Shaping a nanobody against the Not N-terminal domain

How does a protein grip a helical surface where leucine, valine and phenylalanine lie among lysines, arginine and glutamates? It has to cover the greasy patches without stranding charged groups away from water. That is the problem posed by our target, a eukaryotic CCR4-Not complex component Not N-terminal domain-containing protein. Every structure here is predicted, and every verdict on binding is computed from those models rather than measured.

The target sequence is: MQTAMSEGEIDRCLKKVSEGVETFQDTWKKVQHATNSNQKEKYEADLKKEIKKLQRLRDQIKTWLASQDIKDKSSLVEHRKLIETVSKFSVIC

The starting binder, a nanobody (VHH), is: QVQLVESGGGMVQPGGSLRLSCAASGFTSKSYLDSWVRRAPGKGPEWVSTILVYPSAKSYAESVEGRFTISRDNAKNTLYLQMNSLKPEDTALYYCAKLELSDDDQPEVYWGQGTQVTVSS

A model of the two together, with the target as the first chain:
């Protein structure tokens, strides 16, 4: 059973993951439409910053996944996998 | 055993349409990111399109935006690329790619064999 305090923290974290993935996608579009190498480098740096923010959220999610106090972990697993997929996006592109 | 099989390529005239399919089998987990990549004669690989399932988002190379549409049918484990208003420069071997995370969350990228698209007058 999750505590009320942990449930609130988890909800806020999962919202930040969704927002961060959206920001990642918007930044990716800017990289694809950059008009010169300086602009492209700027947006690639922004992309790395967004990935780092997502990875910090993933680390918090891993802490909750290891906890015996959290019973329903399905949403945590889904969001962790989303972050890891997004983090490896550059491997394909 | 993981397998990706592309289909739907062929010969069309400029302005024509084709729909490519990529059937996936043997995957043990949900894929969150799928892509199409093409290779024109004498050129290296070129990214065409990517779909992110959650949250749902699609992105396209500038050269195909407005003409191509990526989509997925999760129940059939199939990725699609609808190609409209085809041009000779779209002639290429089209590959699908899927990123899968193993049970240890190690990322692996899987590629199909490709399906040929030829646009000629």

Residues are numbered sequentially along each chain, not by an antibody scheme. Each candidate makes one or more swaps in the binding loops (CDR1, CDR2 and CDR3) of the best design so far, the incumbent, and is compared with it.

What does Lys30→Asn + Lys58→Arg do? It is predicted to diminish binding. CDR1 gives up a positive charge while CDR2 keeps one, but neither this candidate nor the starting design can be placed reliably on the target, so contacts offer no explanation.

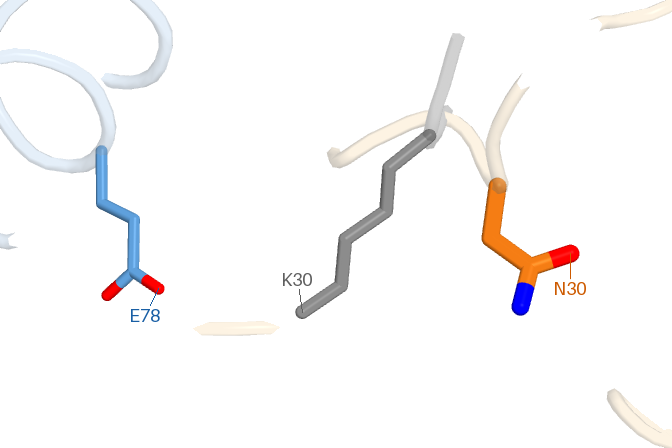
Binder swap Lys30→Asn, with the old side chain gray, the new one orange and target Glu78 blue. Here and below, any dashes link polar atoms that lie close in one sampled model; some don't hold up in repeat predictions, and the text doesn't count them.

How about more hydrophobic bulk in CDR1 and CDR2, with Leu33→Phe + Pro55→Leu? This is a predicted loss. The binder's placement stays uncertain, and neither swap can be singled out.

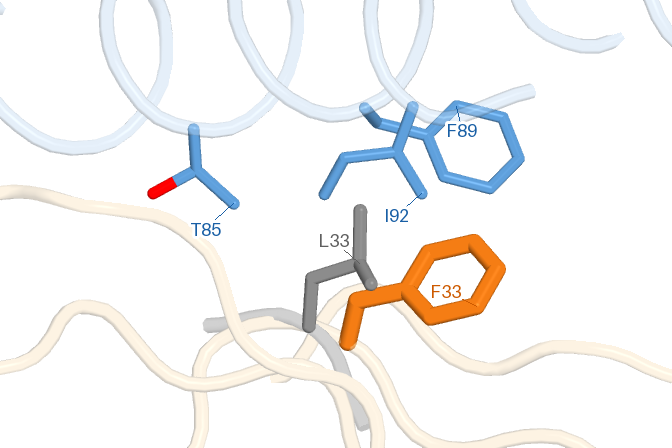
Leu33→Phe with target Thr85, Phe89 and Ile92.

Do new charges in CDR2 help, as in Tyr54→Arg + Ser59→Asp? The pair is predicted to be deleterious. No trustworthy arrangement emerges to show whether either charge finds a partner.

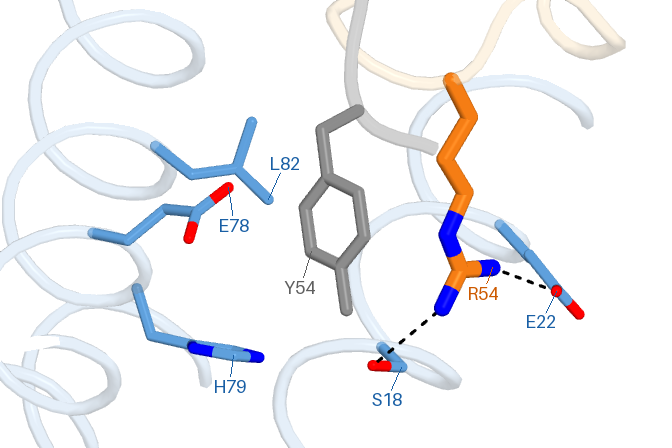
Tyr54→Arg with target Ser18, Glu22, Glu78, His79 and Leu82.

What follows from Tyr32→Arg + Asp105→Gly? A predicted loss results. These CDR1 and CDR3 swaps both make the binder more positive, but how it docks remains unresolved.

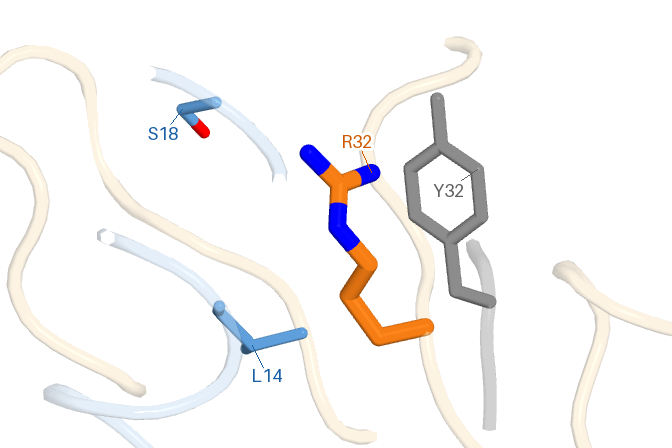
Tyr32→Arg, with the old binder laid onto the new pose, beside target Leu14 and Ser18.

And Asp105→Gly alone? It is predicted to be neutral. The glycine only grazes target Arg80 and Glu84. This suggests that Arg32 was the burden in the previous pair, and the starting design remains the incumbent.

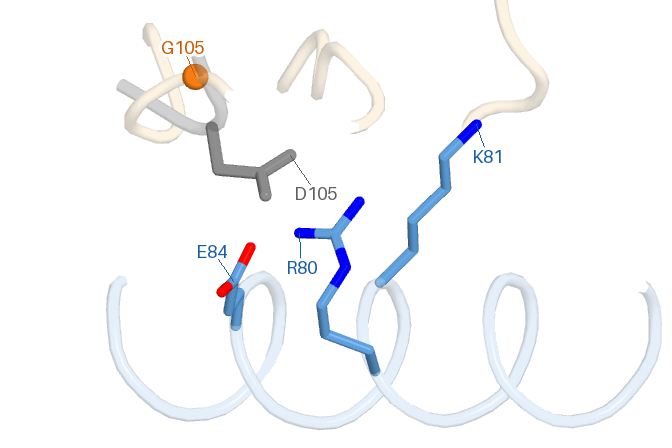
Asp105→Gly with target Arg80, Lys81 and Glu84.

What happens with Leu101→Thr in CDR3? It is predicted to boost binding greatly. The binder now has a defined position, in which Thr101 rests against target Lys81 and hydrogen-bonds to target Thr85. Threonine is smaller than leucine and offers a hydroxyl as well as a methyl group, which probably suits this partly polar spot. This candidate becomes the incumbent.

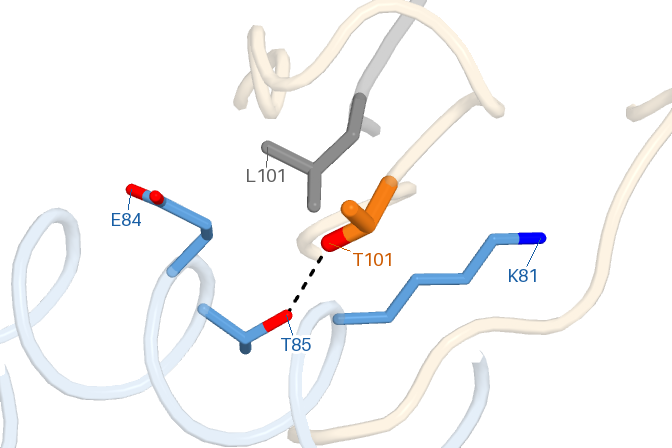
Leu101→Thr with target Lys81, Glu84 and Thr85.

How does CDR1 respond to Tyr32→Leu? Predicted binding is about the same, so tyrosine stays. Tyr32 hydrogen-bonds to target Glu78 and lies against Glu78, Lys81 and Thr85, whereas leucine touches Lys81 and Leu82. Binder Lys30 also loses its salt bridge to target Glu78. The new hydrophobic contact may offset the lost polar ones.

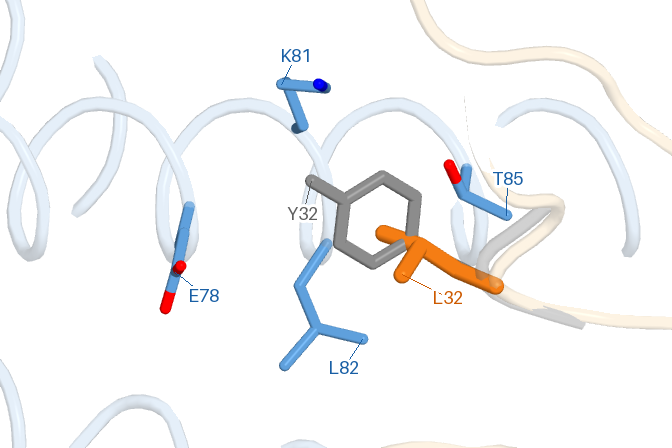
Tyr32→Leu with target Glu78, Lys81, Leu82 and Thr85.

What of Pro55→Ala + Asp105→Ser? Together they are predicted to diminish binding. Pro55 sits against target Val21 and Glu22, while alanine makes no lasting contact. Binder position 105 merely skims the target either way, so the proline is the likelier cause, though the pair cannot establish that.

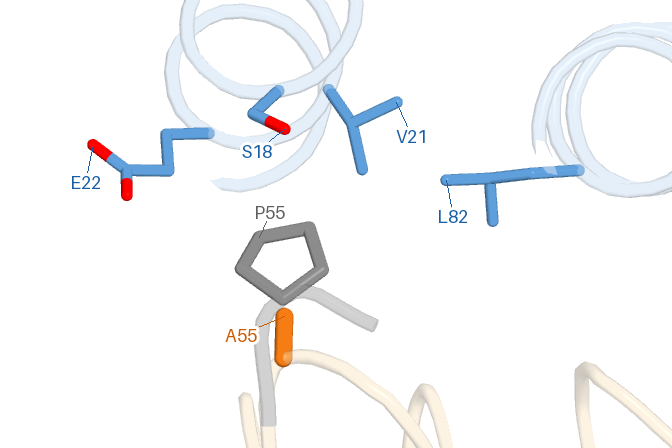
Pro55→Ala with target Ser18, Val21, Glu22 and Leu82.

Would Thr101→Asp suit a position beside a target lysine? The outcome is a large predicted loss. Threonine's contacts with target Lys81 and Thr85 give way to an uncertain placement of the whole binder. Since both leucine and aspartate fare poorly, the spot seems to want something small and polar but uncharged.

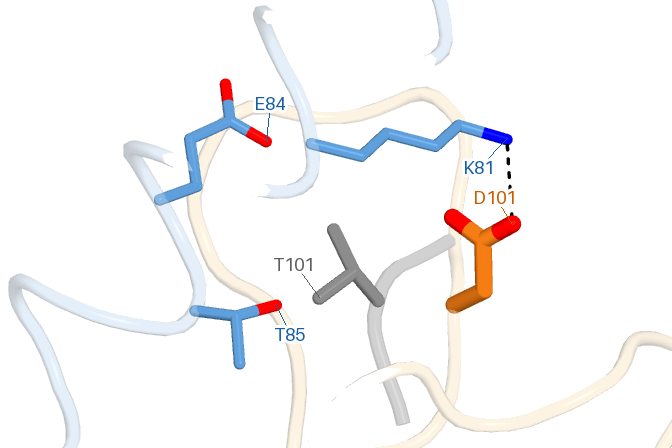
Thr101→Asp with target Lys81, Glu84 and Thr85.

What does a larger ring do in Tyr32→Trp? It is predicted to be strongly deleterious. Tryptophan touches target Glu78, Leu82 and Thr85, but gives up the Glu78 hydrogen bond and the Lys81 contact, and binder Lys30 loses its salt bridge. Leucine shed the same polar bonds without penalty, so bulk or the missing Lys81 contact is a more plausible cause.

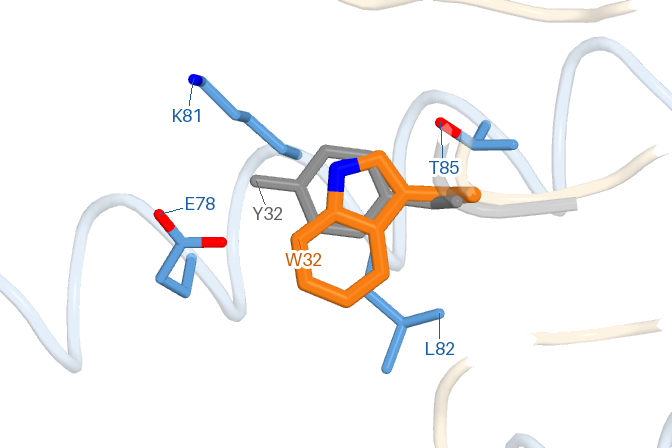
Tyr32→Trp with target Glu78, Lys81, Leu82 and Thr85.

Does moving a side-chain branch in CDR2 matter, as in Leu52→Ile? The swap is predicted to be neutral and is not kept. Both isomers lean on target Gln25, apparently doing the same job.

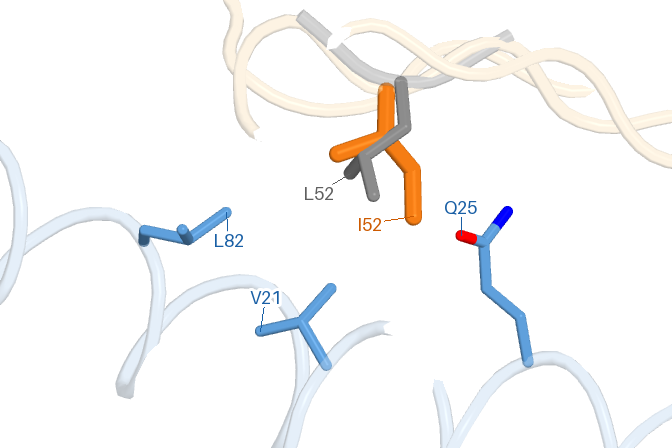
Leu52→Ile with target Val21, Gln25 and Leu82.

How does Tyr54→Leu + Asp105→Gly fare? It brings a large predicted gain. Tyr54 hydrogen-bonds to target Ser18 and touches His79 and Leu82. Leucine drops that bond, keeps both other contacts and adds target Glu78, perhaps because a compact side chain fits closer to the helix. Gly105 only brushes target Arg80, but removes a negative charge near Glu84. Its earlier neutral showing hints that leucine matters more, although that test used a different background. Both swaps join Thr101 in the new incumbent.

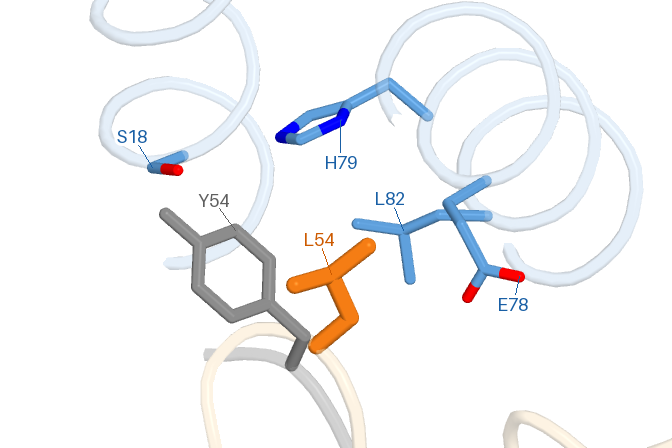
Tyr54→Leu with target Ser18, Glu78, His79 and Leu82.

What comes of facing a target glutamate with Lys30→Arg + Tyr32→Arg? The pair is predicted to diminish binding sharply. Arg32 forms a salt bridge with target Glu78, but Arg30 abandons the one that lysine made. Arg32 also keeps only Lys81 among tyrosine's packing partners, and binder Leu54 lets go of target His79 and Leu82. Relocating a charge pair seems poor compensation for that lost packing.

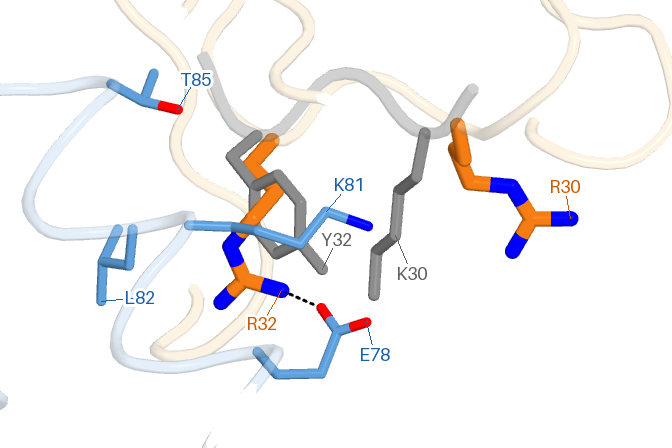
Lys30→Arg + Tyr32→Arg with target Glu78, Lys81, Leu82 and Thr85.

What is the effect of Pro55→Ser? It is a large predicted loss. In this incumbent proline only skims target Ser18 and Leu82, and serine holds no stable contact, so direct contacts explain little. However, neighbouring Leu54 loses target His79, suggesting that the rigid proline ring helps hold CDR2 in shape.

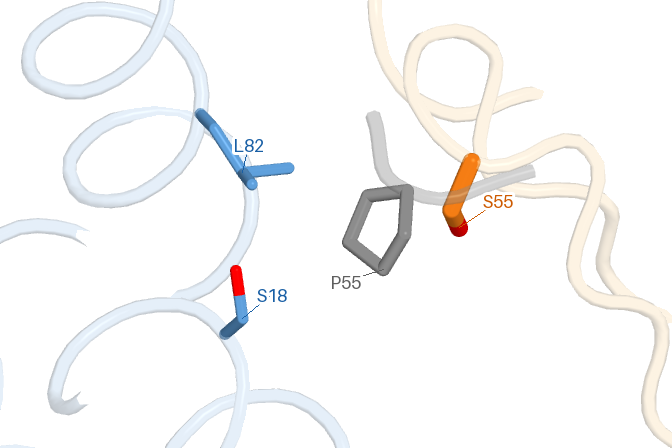
Pro55→Ser with target Ser18 and Leu82.

How does that same ring behave in CDR1, with Tyr32→Pro? It is predicted to be highly deleterious. Proline retains target Leu82 and Thr85 but loses Glu78 and Lys81, and the salt bridge from binder Lys30 disappears. A new backbone hydrogen bond between binder Thr101 and target Lys81 does not compensate. As with tryptophan, the missing Lys81 packing may matter, and proline may also distort the loop.

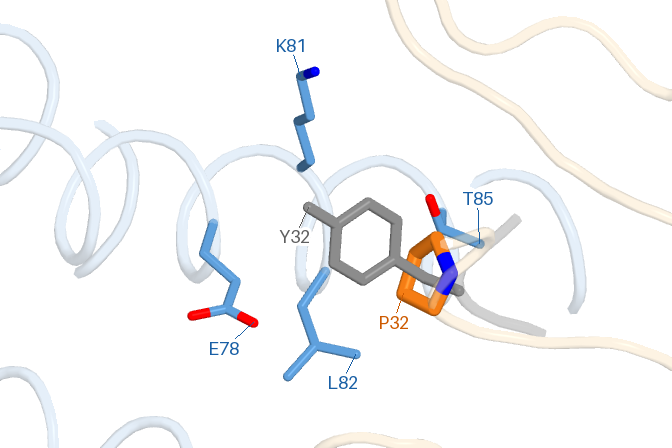
Tyr32→Pro with target Glu78, Lys81, Leu82 and Thr85.

Where does Leu52→Ile + Asp104→Ser lead? Predicted binding hardly changes, and the incumbent stands. Isoleucine keeps target Gln25 and adds Val21 without evident benefit. In CDR3, either residue at position 104 makes only glancing contact with target Arg80.

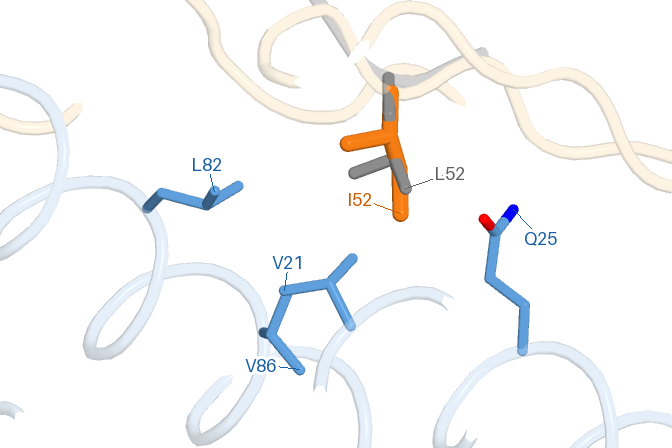
Leu52→Ile with target Val21, Gln25, Leu82 and Val86.

What about a charge further along CDR3, with Val109→Glu? It is predicted to diminish binding. Valine nestles against target Lys88 and Ile92, while glutamate keeps only Ile92 and forms no salt bridge with the lysine. Elsewhere, binder Thr101 and Gly105 gain backbone hydrogen bonds to target Lys81 and Arg80 respectively, and binder Asp103 reaches target Val77, yet these are not enough. Lysine's long carbon stem may be what the binder uses here.

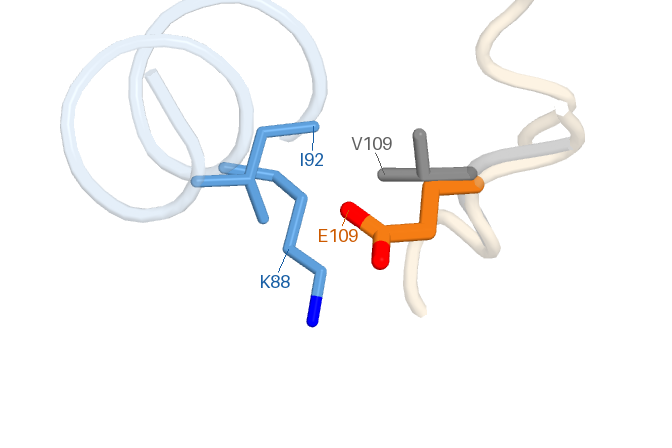
Val109→Glu with target Lys88 and Ile92.

How does CDR3 take Pro107→Asn? The predicted loss is large. Proline lies across target Glu84, Thr85 and Lys88, and asparagine misses Thr85. A polar amide may fit this surface less well than a compact ring.

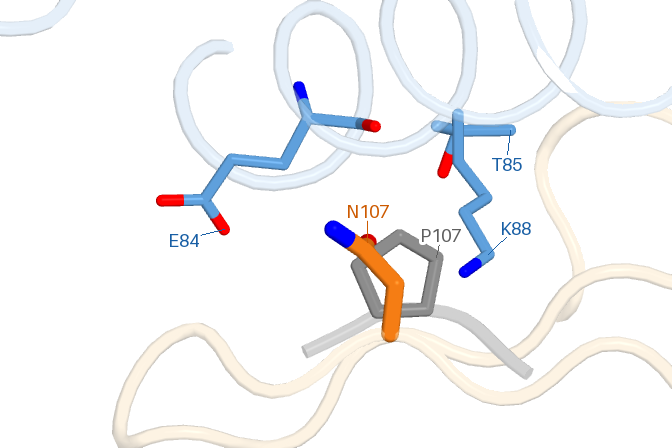
Pro107→Asn with target Glu84, Thr85 and Lys88.

What if two side chains shrink, in Leu52→Val + Pro107→Gly? The combination is predicted to be neutral and is not adopted. Valine still meets target Gln25, while glycine scarcely reaches Glu84 and Lys88. Binder Tyr32 loses target Thr85, and binder Val109 loses target Lys88. In exchange, binder Leu33, Val37 and Pro45 gain target Val86, Ile92 and Cys93 respectively. This redistribution may offset the missing proline, so lost Thr85 contact alone is unlikely to explain the asparagine result.

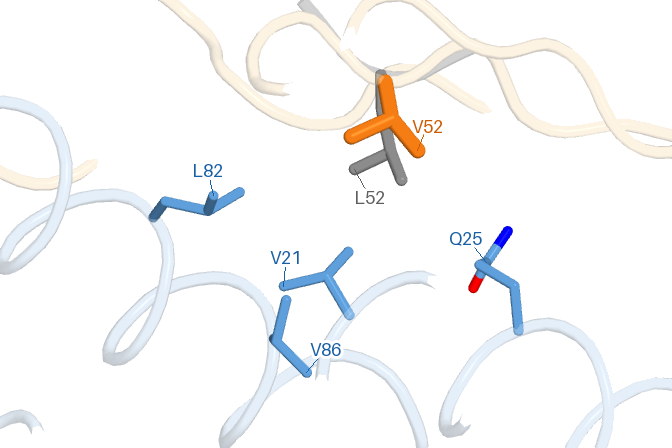
Leu52→Val with target Val21, Gln25, Leu82 and Val86.

The best design overall carries Tyr54→Leu + Leu101→Thr + Asp105→Gly. It is a large predicted gain over the start, although confidence in its modelled interface is only moderate.

Its sequence is: QVQLVESGGGMVQPGGSLRLSCAASGFTSKSYLDSWVRRAPGKGPEWVSTILVLPSAKSYAESVEGRFTISRDNAKNTLYLQMNSLKPEDTALYYCAKLETSDDGQPEVYWGQGTQVTVSS

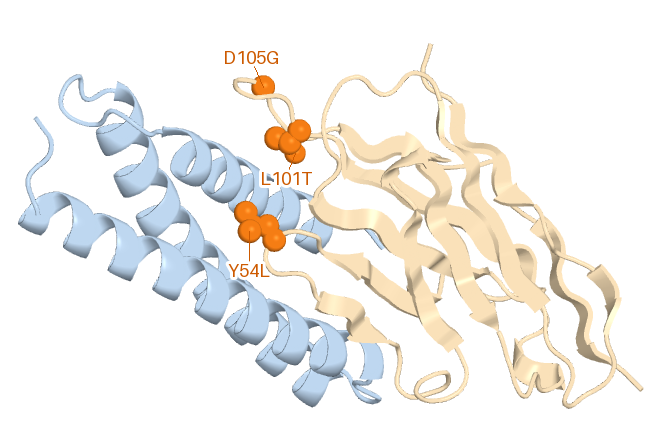
The final complex, with the target pale blue, the binder pale orange and the side chains that differ from the start as orange spheres.

So what does this target want from a binder? The predictions favor close packing along the target stretch from Glu78 to Ile92, supported by well-placed polar bonds. They prefer small, uncharged threonine at binder position 101, against target Lys81 and Thr85. They favor leucine at 54, tested only alongside Gly105, over target His79 and Leu82, with proline beside it at 55. Position 32 does best with an uncharged side chain that reaches target Lys81, such as tyrosine or leucine. Binder Pro107 and Val109 supply compact nonpolar surfaces around target Lys88.

Other modelled contacts were never tested in isolation. Binder Leu33 and Leu99 cover target Thr85 and Phe89, binder Lys30 and Asp103 form salt bridges with target Glu78 and Lys81, and binder Ser102 and Asp103 make backbone hydrogen bonds with target Arg80. From the nanobody's framework, Trp47 lies against target Trp28, Lys29 and Gln32, and Glu65 pairs with that same lysine.

Binder positions 52, 104 and 105 appear to tolerate modest changes. The predictions disfavor acids at 101 or 109 despite the nearby target lysines, along with tryptophan, proline and probably arginine at 32, asparagine at 107, and replacing Pro55. On this surface, they give little reason to trade existing packing for a charge that merely looks complementary.